How can a small helical protein complement a surface that mixes greasy side chains, exposed backbone and scattered charges? That is the problem posed by this site on the microcin J25-processing protein McjB C-terminal domain-containing protein from Cyanophyceae. Covering nonpolar surface is generally favorable, but any polar group that loses its water needs a new partner.

Target sequence: MDTDMSVELINLSLKPREYLKGLTTIVIAYLAVNLLSLERIGALLRKFKRSSCQELNTCEAEIIWAAIHKSSLYFPGRVACLELSLAFTIYALISKRSSIWCVGVAVDPIRAHAWVEVEQKPFHEKNDLYLYFKKILVV

Starting minibinder, 80 residues: HLEKEVKKLMRKIAKLILKMNEKGLLKSDVASKAIQDFMFVVNNPDLSLKKKKKILKKALKILEKYYAEHKDEAEAAADN

Predicted starting complex, target first:
């Protein structure tokens, strides 16, 4: 399992379509964060989720994660957790899949973070996330 | 000096956001935009401390004004 190089190489070799889709969703997310409030972004996401979206599974989520994070290397602007998690969410919705988009705040230490949940668990996040953060937005 | 001021502003804003969240007062374009500005500052290490302070003071003022105007409505909203 940990030595299956052919499977890992296939997952690392994203198709040009996936790179284009990833970069496009990062551009859309960047613009949305700069032009819209979180409340309006949330309302738009809820509207699109009414389109009979199936829940995203972990295998699909790994592909989207790779597409977003590899594509982000080509984006000239600064993107952080808010833009990247939103881009993930938009990418999934274009594919008619839903995930849960979360924003949270912590004190001691002071943190603000945005992430996605797949199969009811934070995706690519540290195990102790829920110990520190209070969710202020869930879409 | 300036670093300490920025940290105090961040703490004050974070505590206010959480208080407003408990009372159901974060469903507003105005509050949401201020929260986005807070997140931008917290997650952007390249911003100067002077820029951080300016952005945080604006966000705090917006949230405090919104909270003061709507806090009496919060008791009913908190039960929902």
């Amino acid at each position: 399992m940990d030595t299956d190089m052919s499977v890992e190489l296939i997952n690392l070799s994203l198709k040009p379509r996936e790179y284009l889709k990833g970069l496009t969703t990062i551009v859309i997310a960047y613009l949305a964060v700069n032009l819209l409030s979180l409340e309006r972004i949330g309302a738009l996401l809820r509207k699109f989720k009414r389109s009979s979206c199936q829940e995203l599974n972990t295998c699909e989520a790994e592909i989207i994660w790779a597409a977003i994070h590899k594509s982000s290397l080509y984006f000239p602007g600064r993107v952080a957790c808010l833009e990247l998690s939103l881009a993930f969410t938009i990418y999934a919705l274009i594919s008619k899949r839903s995930s849960i988009w979360c924003v949270g705040v912590a004190v001691d230490p002071i943190r603000a973070h945005a992430w996605v949940e797949v199969e009811q668990k934070p995706f690519h996040e540290k195990n102790d996330l829920y110990l520190y953060f209070k969710k202020i937005l869930v879409v | 000096h300036l670093e300490k001021e920025v940290k105090k502003l961040m703490r004050k804003i974070a505590k206010l956001i959480l208080k407003m969240n408990e009372k159901g007062l974060l469903k507003s374009d105005v509050a949401s935009k201020a929260i986005q500005d807070f997140m931008f500052v917290v997650n952007n290490p390249d911003l100067s401390l002077k820029k951080k302070k300016k952005i945080l003071k604006k966000a705090l003022k917006i949230l405090e004004k919104y909270y003061a105007e709507h806090k009496d409505e919060a008791e009913a909203a908190a039960d929902n």

Every structure and binding verdict here comes from computation, not from measurement. Each mutant is built from and compared with the reference, the best design so far, initially the starting sequence. Residues belong to the binder unless marked as the target's.

## Mutant 1

K8, V30 and K52, one on each helix, make no steady contact with the target. What do K8R, V30E and K52M do?

Prediction: The substitutions are predicted to be tolerated, and the reference stays. The new side chains also miss the target, which probably explains the indifference.

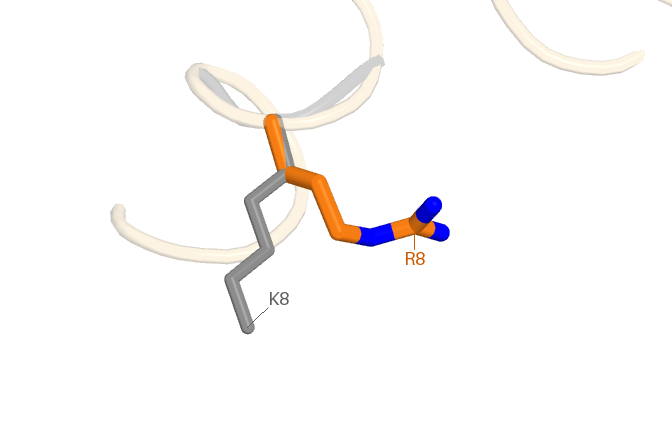
K8R, with the old side chain gray and the new orange; target residues, blue in close-ups, are too distant to appear here. The close-ups each come from a single predicted structure, whose polar contacts are dashed; the discussion ignores those that don't recur across predictions.

## Mutant 2

R11 forms a salt bridge with target D108 and touches target I110. K33 hydrogen-bonds to the backbone of target V33 and N34, and V42 rests on target R111 and A112. How do R11M, K33H and V42I fare?

Prediction: Predicted binding is about the same, so none is kept. M11 lies against target V107 and I110, H33 retains only contact with target S37, and I42 merely grazes the surface. New nonpolar contact may offset the lost polar bonds.

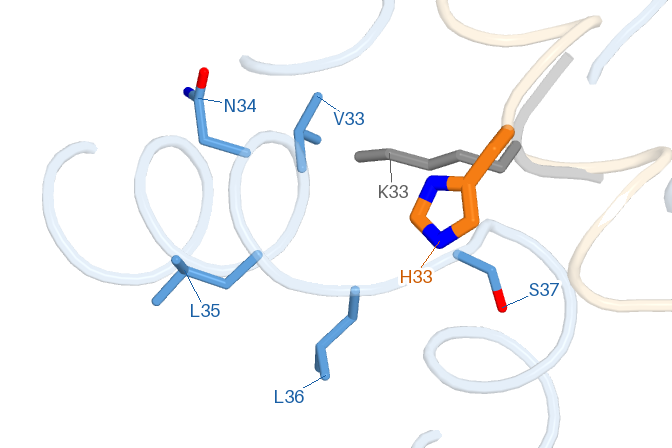
K33H beside target V33 through S37.

## Mutant 3

On helix 1, A14 brushes target V105, A106, V107 and I110, while N21 hydrogen-bonds to the backbone of target K135 and touches target I136. What follows from A14I and N21V?

Prediction: This is a far poorer predicted binder and is discarded. It cannot be placed reliably on the target, so its contacts are unknown. Isoleucine may crowd a tight space, and valine cannot make asparagine's side-chain hydrogen bonds; either could be responsible.

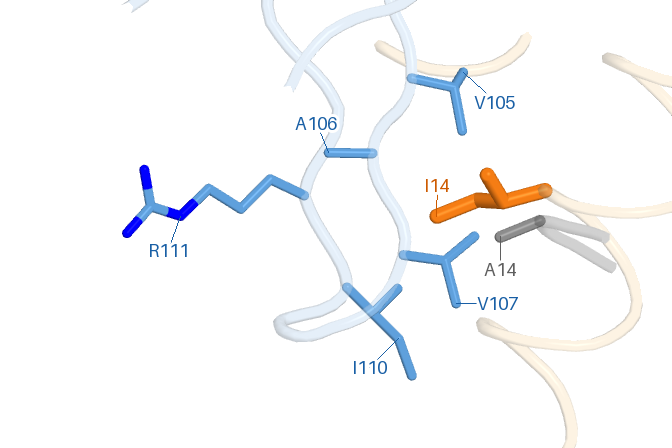
A14I laid onto the reference pose, with target V105, A106, V107, I110 and R111.

## Mutant 4

K15 leans on target V107. On helix 2, S32 touches target S37 and L38 and hydrogen-bonds to the backbone of target E39. What is the effect of K15E and S32P?

Prediction: The score hardly moves, and the reference stands. Neither new residue holds a steady contact, and D29 and I35 lose some of theirs. K33 now reaches target L36 and F38 reaches target I110, which may compensate.

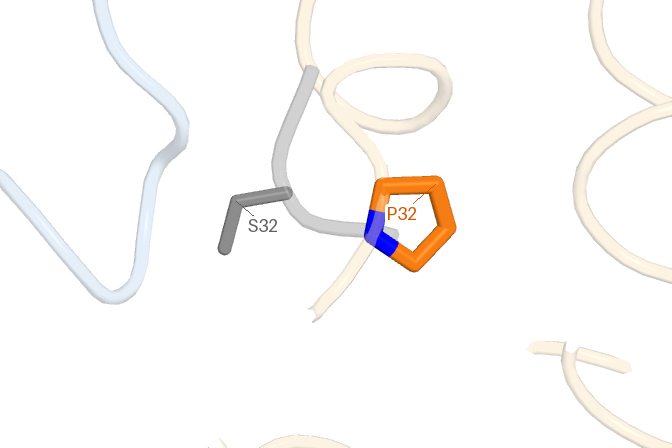
S32P, with the old binder laid onto the new pose and no target residue near enough to draw.

## Mutant 5

S32 and K33 face the target stretch from V33 to E39, and both hydrogen-bond to its backbone. What happens with S32T and K33R?

Prediction: Predicted binding is stronger, and this mutant becomes the reference. T32 nestles against target L38 and E39 and bonds to the backbone of both. R33 bonds to the backbone of target V33, N34 and now L36. Threonine keeps a hydroxyl while adding a methyl group, and arginine offers more hydrogen-bond donors, so either could improve the fit.

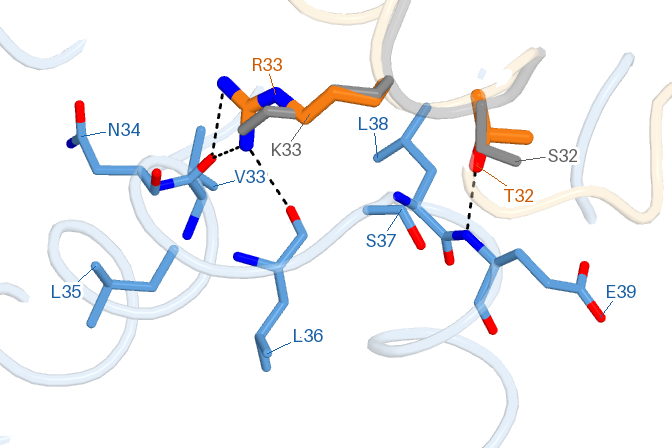
S32T and K33R with target V33 through E39.

## Mutant 6

Loop residue S28 skims target E39, and I35 sits against target I136. Q36 hydrogen-bonds to the backbone of target V33, L36 and L38. How do S28H, I35K and Q36M compare with the reference?

Prediction: The combination is predicted to be severely damaging and is dropped. No dependable bound arrangement emerges. Plausibly, lysine puts a charge against a nonpolar patch and methionine leaves backbone groups without partners, but the individual effects cannot be separated.

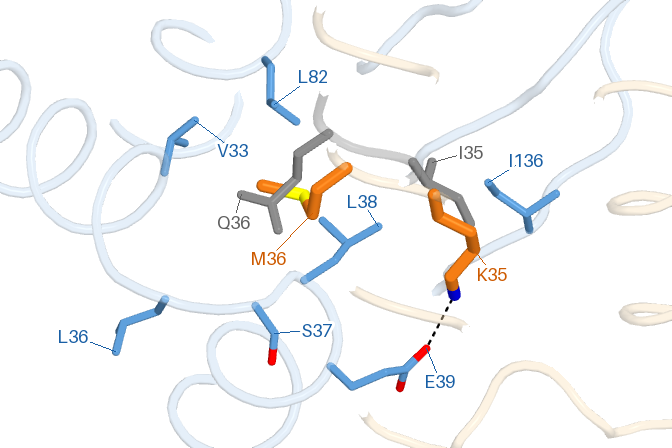
I35K and Q36M with target V33, L36 through E39, L82 and I136.

## Mutant 7

On helix 1, K7 just reaches target I110 and M10 rests against it. What do K7Q and M10K change?

Prediction: The mutant is level with the reference by the score and is not adopted. Q7 has no lasting contact, but K10 still meets target I110, probably through its hydrocarbon stem. A14 and F38 also settle against that residue, while K15 leaves target V107.

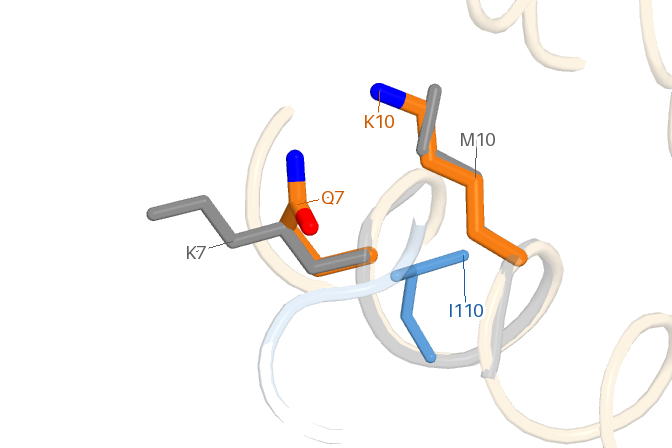
K7Q and M10K beside target I110.

## Mutant 8

R33 bonds to the backbone of target V33, N34 and L36, whereas I13 and A76 have no steady target partner. What comes of I13T, R33K and A76E?

Prediction: Predicted binding is essentially unchanged, as is the reference. T13 and E76 stay off the interface. K33 makes the same backbone bonds as arginine and touches target S37, suggesting that T32 contributes more than R33 to the gain in mutant 5.

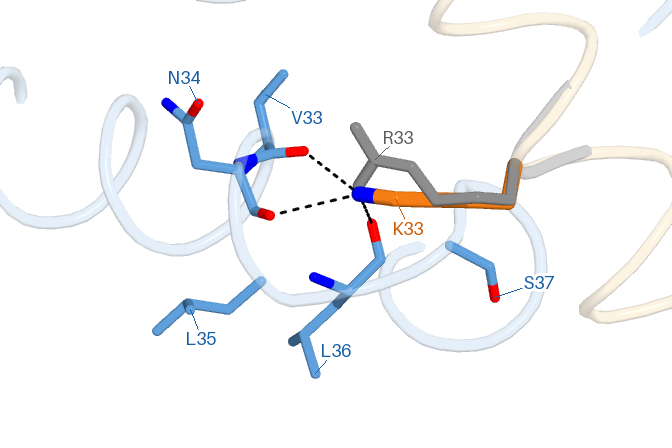
R33K with target V33 through S37.

## Mutant 9

L2 is off the interface, R33 engages the target backbone, and loop residue D46 forms a salt bridge with target R78. What about L2M, R33K and D46E?

Prediction: This is a comparable predicted binder, so the reference remains. M2 finds no partner, K33 again preserves the backbone bonds, and E46 keeps the salt bridge. Conserving charge apparently suffices to maintain these contacts.

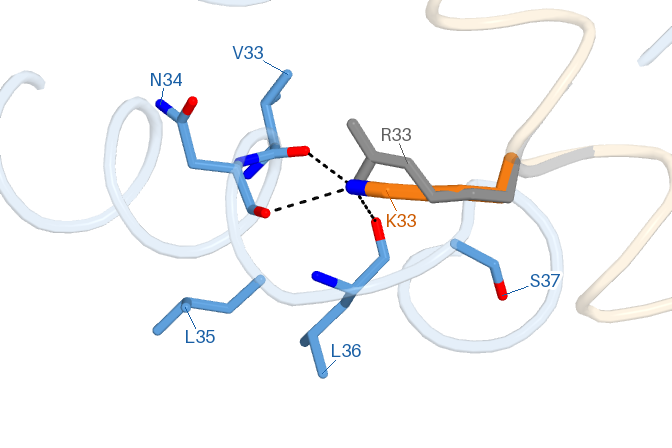
R33K facing target V33 through S37.

## Mutant 10

M10 touches target I110, Q36 bonds to the backbone of target V33, L36 and L38, and D46 pairs with target R78. Where do M10I, Q36R and D46S lead?

Prediction: Predicted binding is weaker, and the mutant is set aside. I10 still touches target I110, but S46 loses the salt bridge. R36 trades the bond to target L38 for one to target N34, and R33 loses its bond to target V33. R11 and K15 also shed packing contacts. Adjacent arginines may compete for the same backbone, although the other substitutions could equally matter.

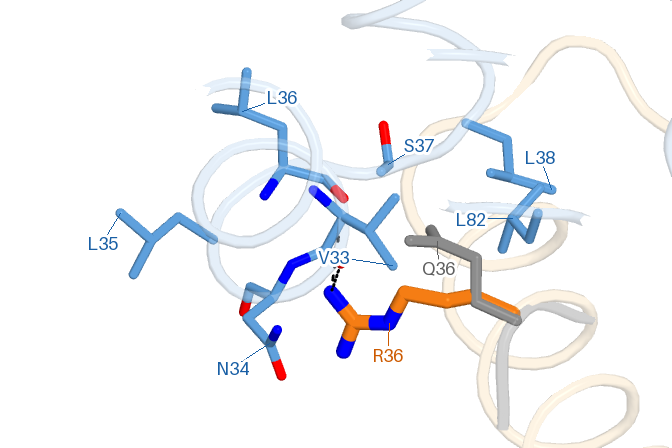
Q36R with target V33 through L38 and L82.

## Mutant 11

Neither K19 on helix 1 nor E73 on helix 3 steadily touches the target. Do K19E and E73A matter?

Prediction: The pair is predicted to be tolerated but is not carried forward. Both positions remain out of contact, so their charges probably matter little.

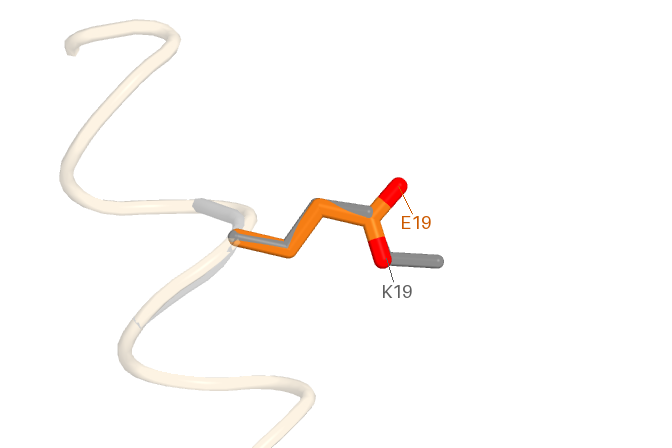
K19E, with no target residue in drawing range.

## Mutant 12

H1 and E73 lie off the interface, while M10 contacts target I110. How do H1S, M10K and E73A perform?

Prediction: The mutant is superior by the score and becomes the reference. S1 and A73 make no steady contact, and K10 is joined at target I110 by A14 and F38. The same packing appears in mutant 7 without benefit, so the contacts do not explain the gain, and no single substitution can be credited.

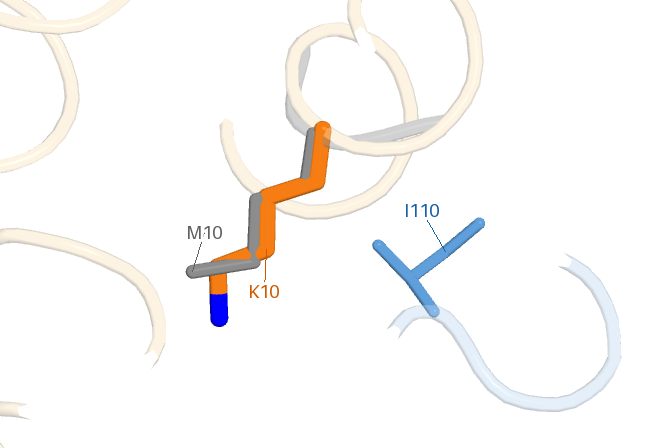
M10K next to target I110.

## Mutant 13

V30 on helix 2 and A78 on helix 3 lack steady target contacts. What results from V30E and A78L?

Prediction: Predicted binding holds steady, and neither is retained. Both new residues stay clear of the target. I35 gains contact with target L38, apparently too small a change to register.

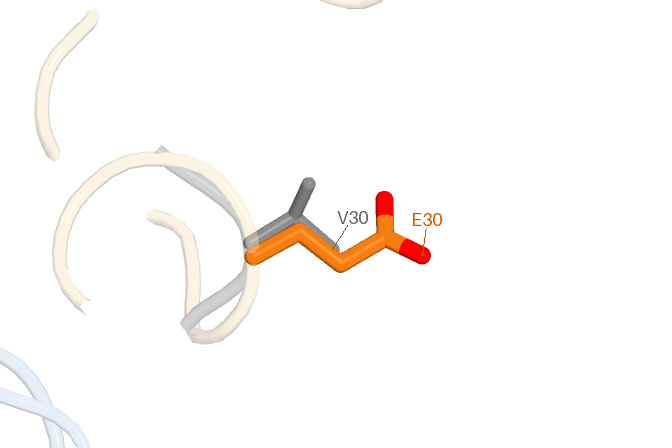
V30E, with no target residue close enough to show.

## Mutant 14

K4, D37 and S48 have no regular partners on the target. What do K4G, D37A and S48K bring?

Prediction: The set is predicted to be tolerated, leaving the reference in place. None gains a contact. Glycine can loosen a helix, but may cost little so near the chain's end.

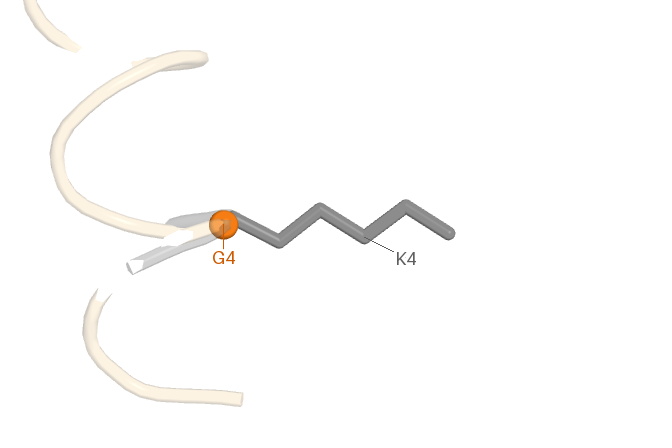
K4G, with no target residue near enough to include.

## Mutant 15

Loop residue S48 and helix 3 residue K52 sit outside the interface. How does the design respond to S48K and K52M?

Prediction: It is neither a better nor a poorer predicted binder, and the reference holds. Neither new side chain engages the target, consistent with mutants 1 and 14.

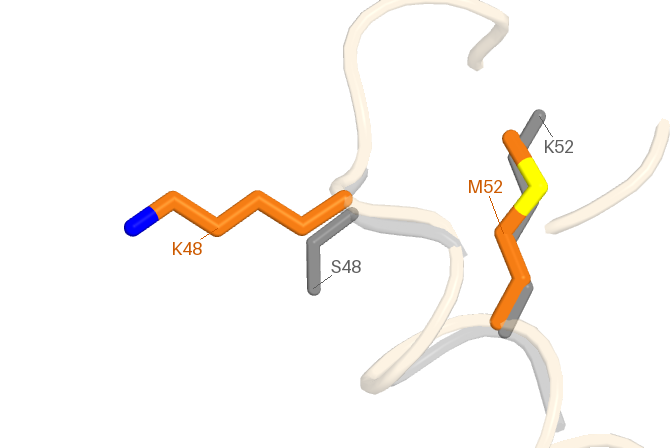
S48K and K52M, with no target residue within drawing distance.

## Mutant 16

L2 and E5, early in helix 1, make no sustained target contact. What is expected of L2M and E5Q?

Prediction: The score is much the same, and both are left behind. These mild changes create no contacts, which likely explains the result.

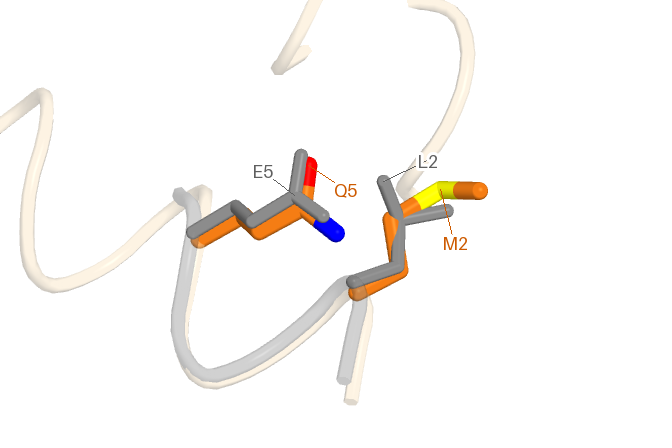
L2M and E5Q, with no target residue close enough to appear.

## Mutant 17

A14 rests on target I110, and M39 on helix 2 fits among target L82, V103, A112 and H113. What do A14I and M39W do?

Prediction: The mutant is inferior by the score and is not kept. I14 spreads onto target V105, A106 and V107, and W39 additionally reaches target C81 and A114, but F38 loses target A112. The extra bulk may prop the surfaces apart despite the added contacts. A14I also appears in mutant 3, making it a suspect, though neither mutant isolates it.

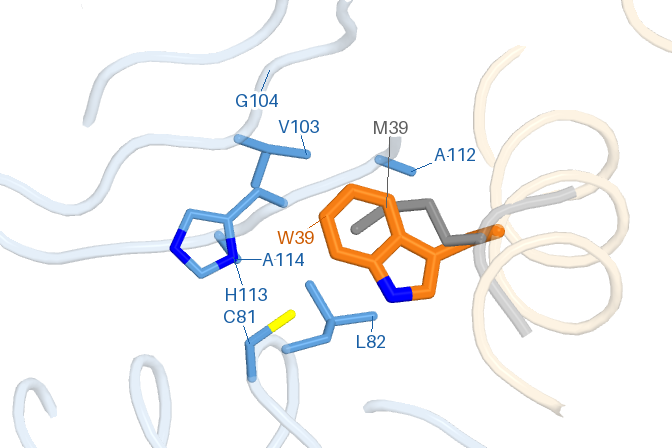
M39W among target C81, L82, V103, G104 and A112 through A114.

## Mutant 18

K8 has no steady target partner, while K15 lies against target V107. What follows from K8R and K15V?

Prediction: Predicted binding is similar, and the reference is unchanged. Neither R8 nor V15 maintains a contact, so the touch on target V107 seems dispensable, as mutant 4 also suggests.

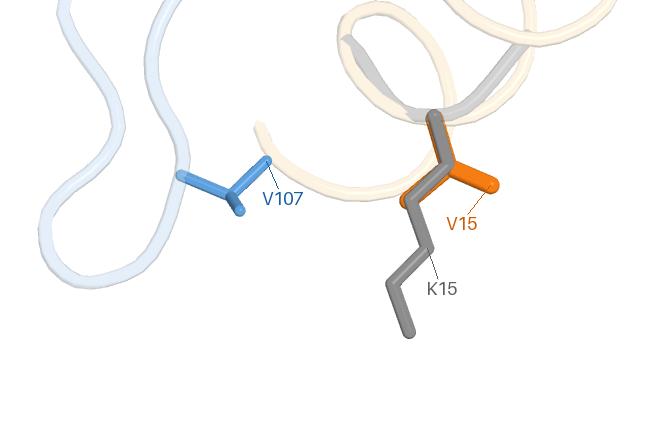
K15V beside target V107.

## What the predictions favor

The best design is mutant 12, carrying H1S, M10K, S32T, K33R and E73A. It is a far better predicted binder than the start, with a confidently modelled interface.

Final sequence: SLEKEVKKLKRKIAKLILKMNEKGLLKSDVATRAIQDFMFVVNNPDLSLKKKKKILKKALKILEKYYAEHKDAAEAAADN

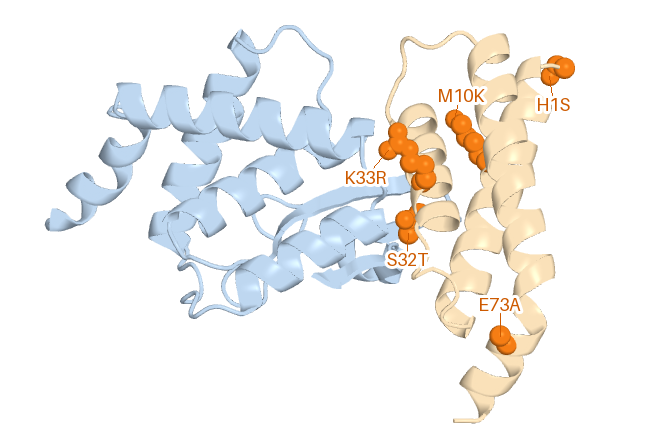
The final complex, with the target pale blue, the binder pale orange and side chains that differ from the start as orange spheres.

The predictions favor hydrogen-bonding side chains along the target backbone from V33 to E39: threonine at binder position 32, arginine or lysine at 33, and glutamine at 36. N21 and N43 similarly bond to the backbone of target K135 and A112, respectively. D29 pairs with target R40 and R11 with target D108, although the latter bridge appears replaceable.

The nonpolar surface is covered by I17, L26 and I35 at target I136, L18 at target V105, and F38, M39 and V42 around target A112. Position 10 reaches target I110 with any of the hydrocarbon-bearing side chains tried, including lysine, and most changes away from the interface make little predicted difference.

The warnings all come from combined substitutions and are therefore tentative. The predictions favor avoiding extra bulk at 14 and 39, a charge at 35, and the loss of the amide side chains at 21 and 36 or the acid at 46.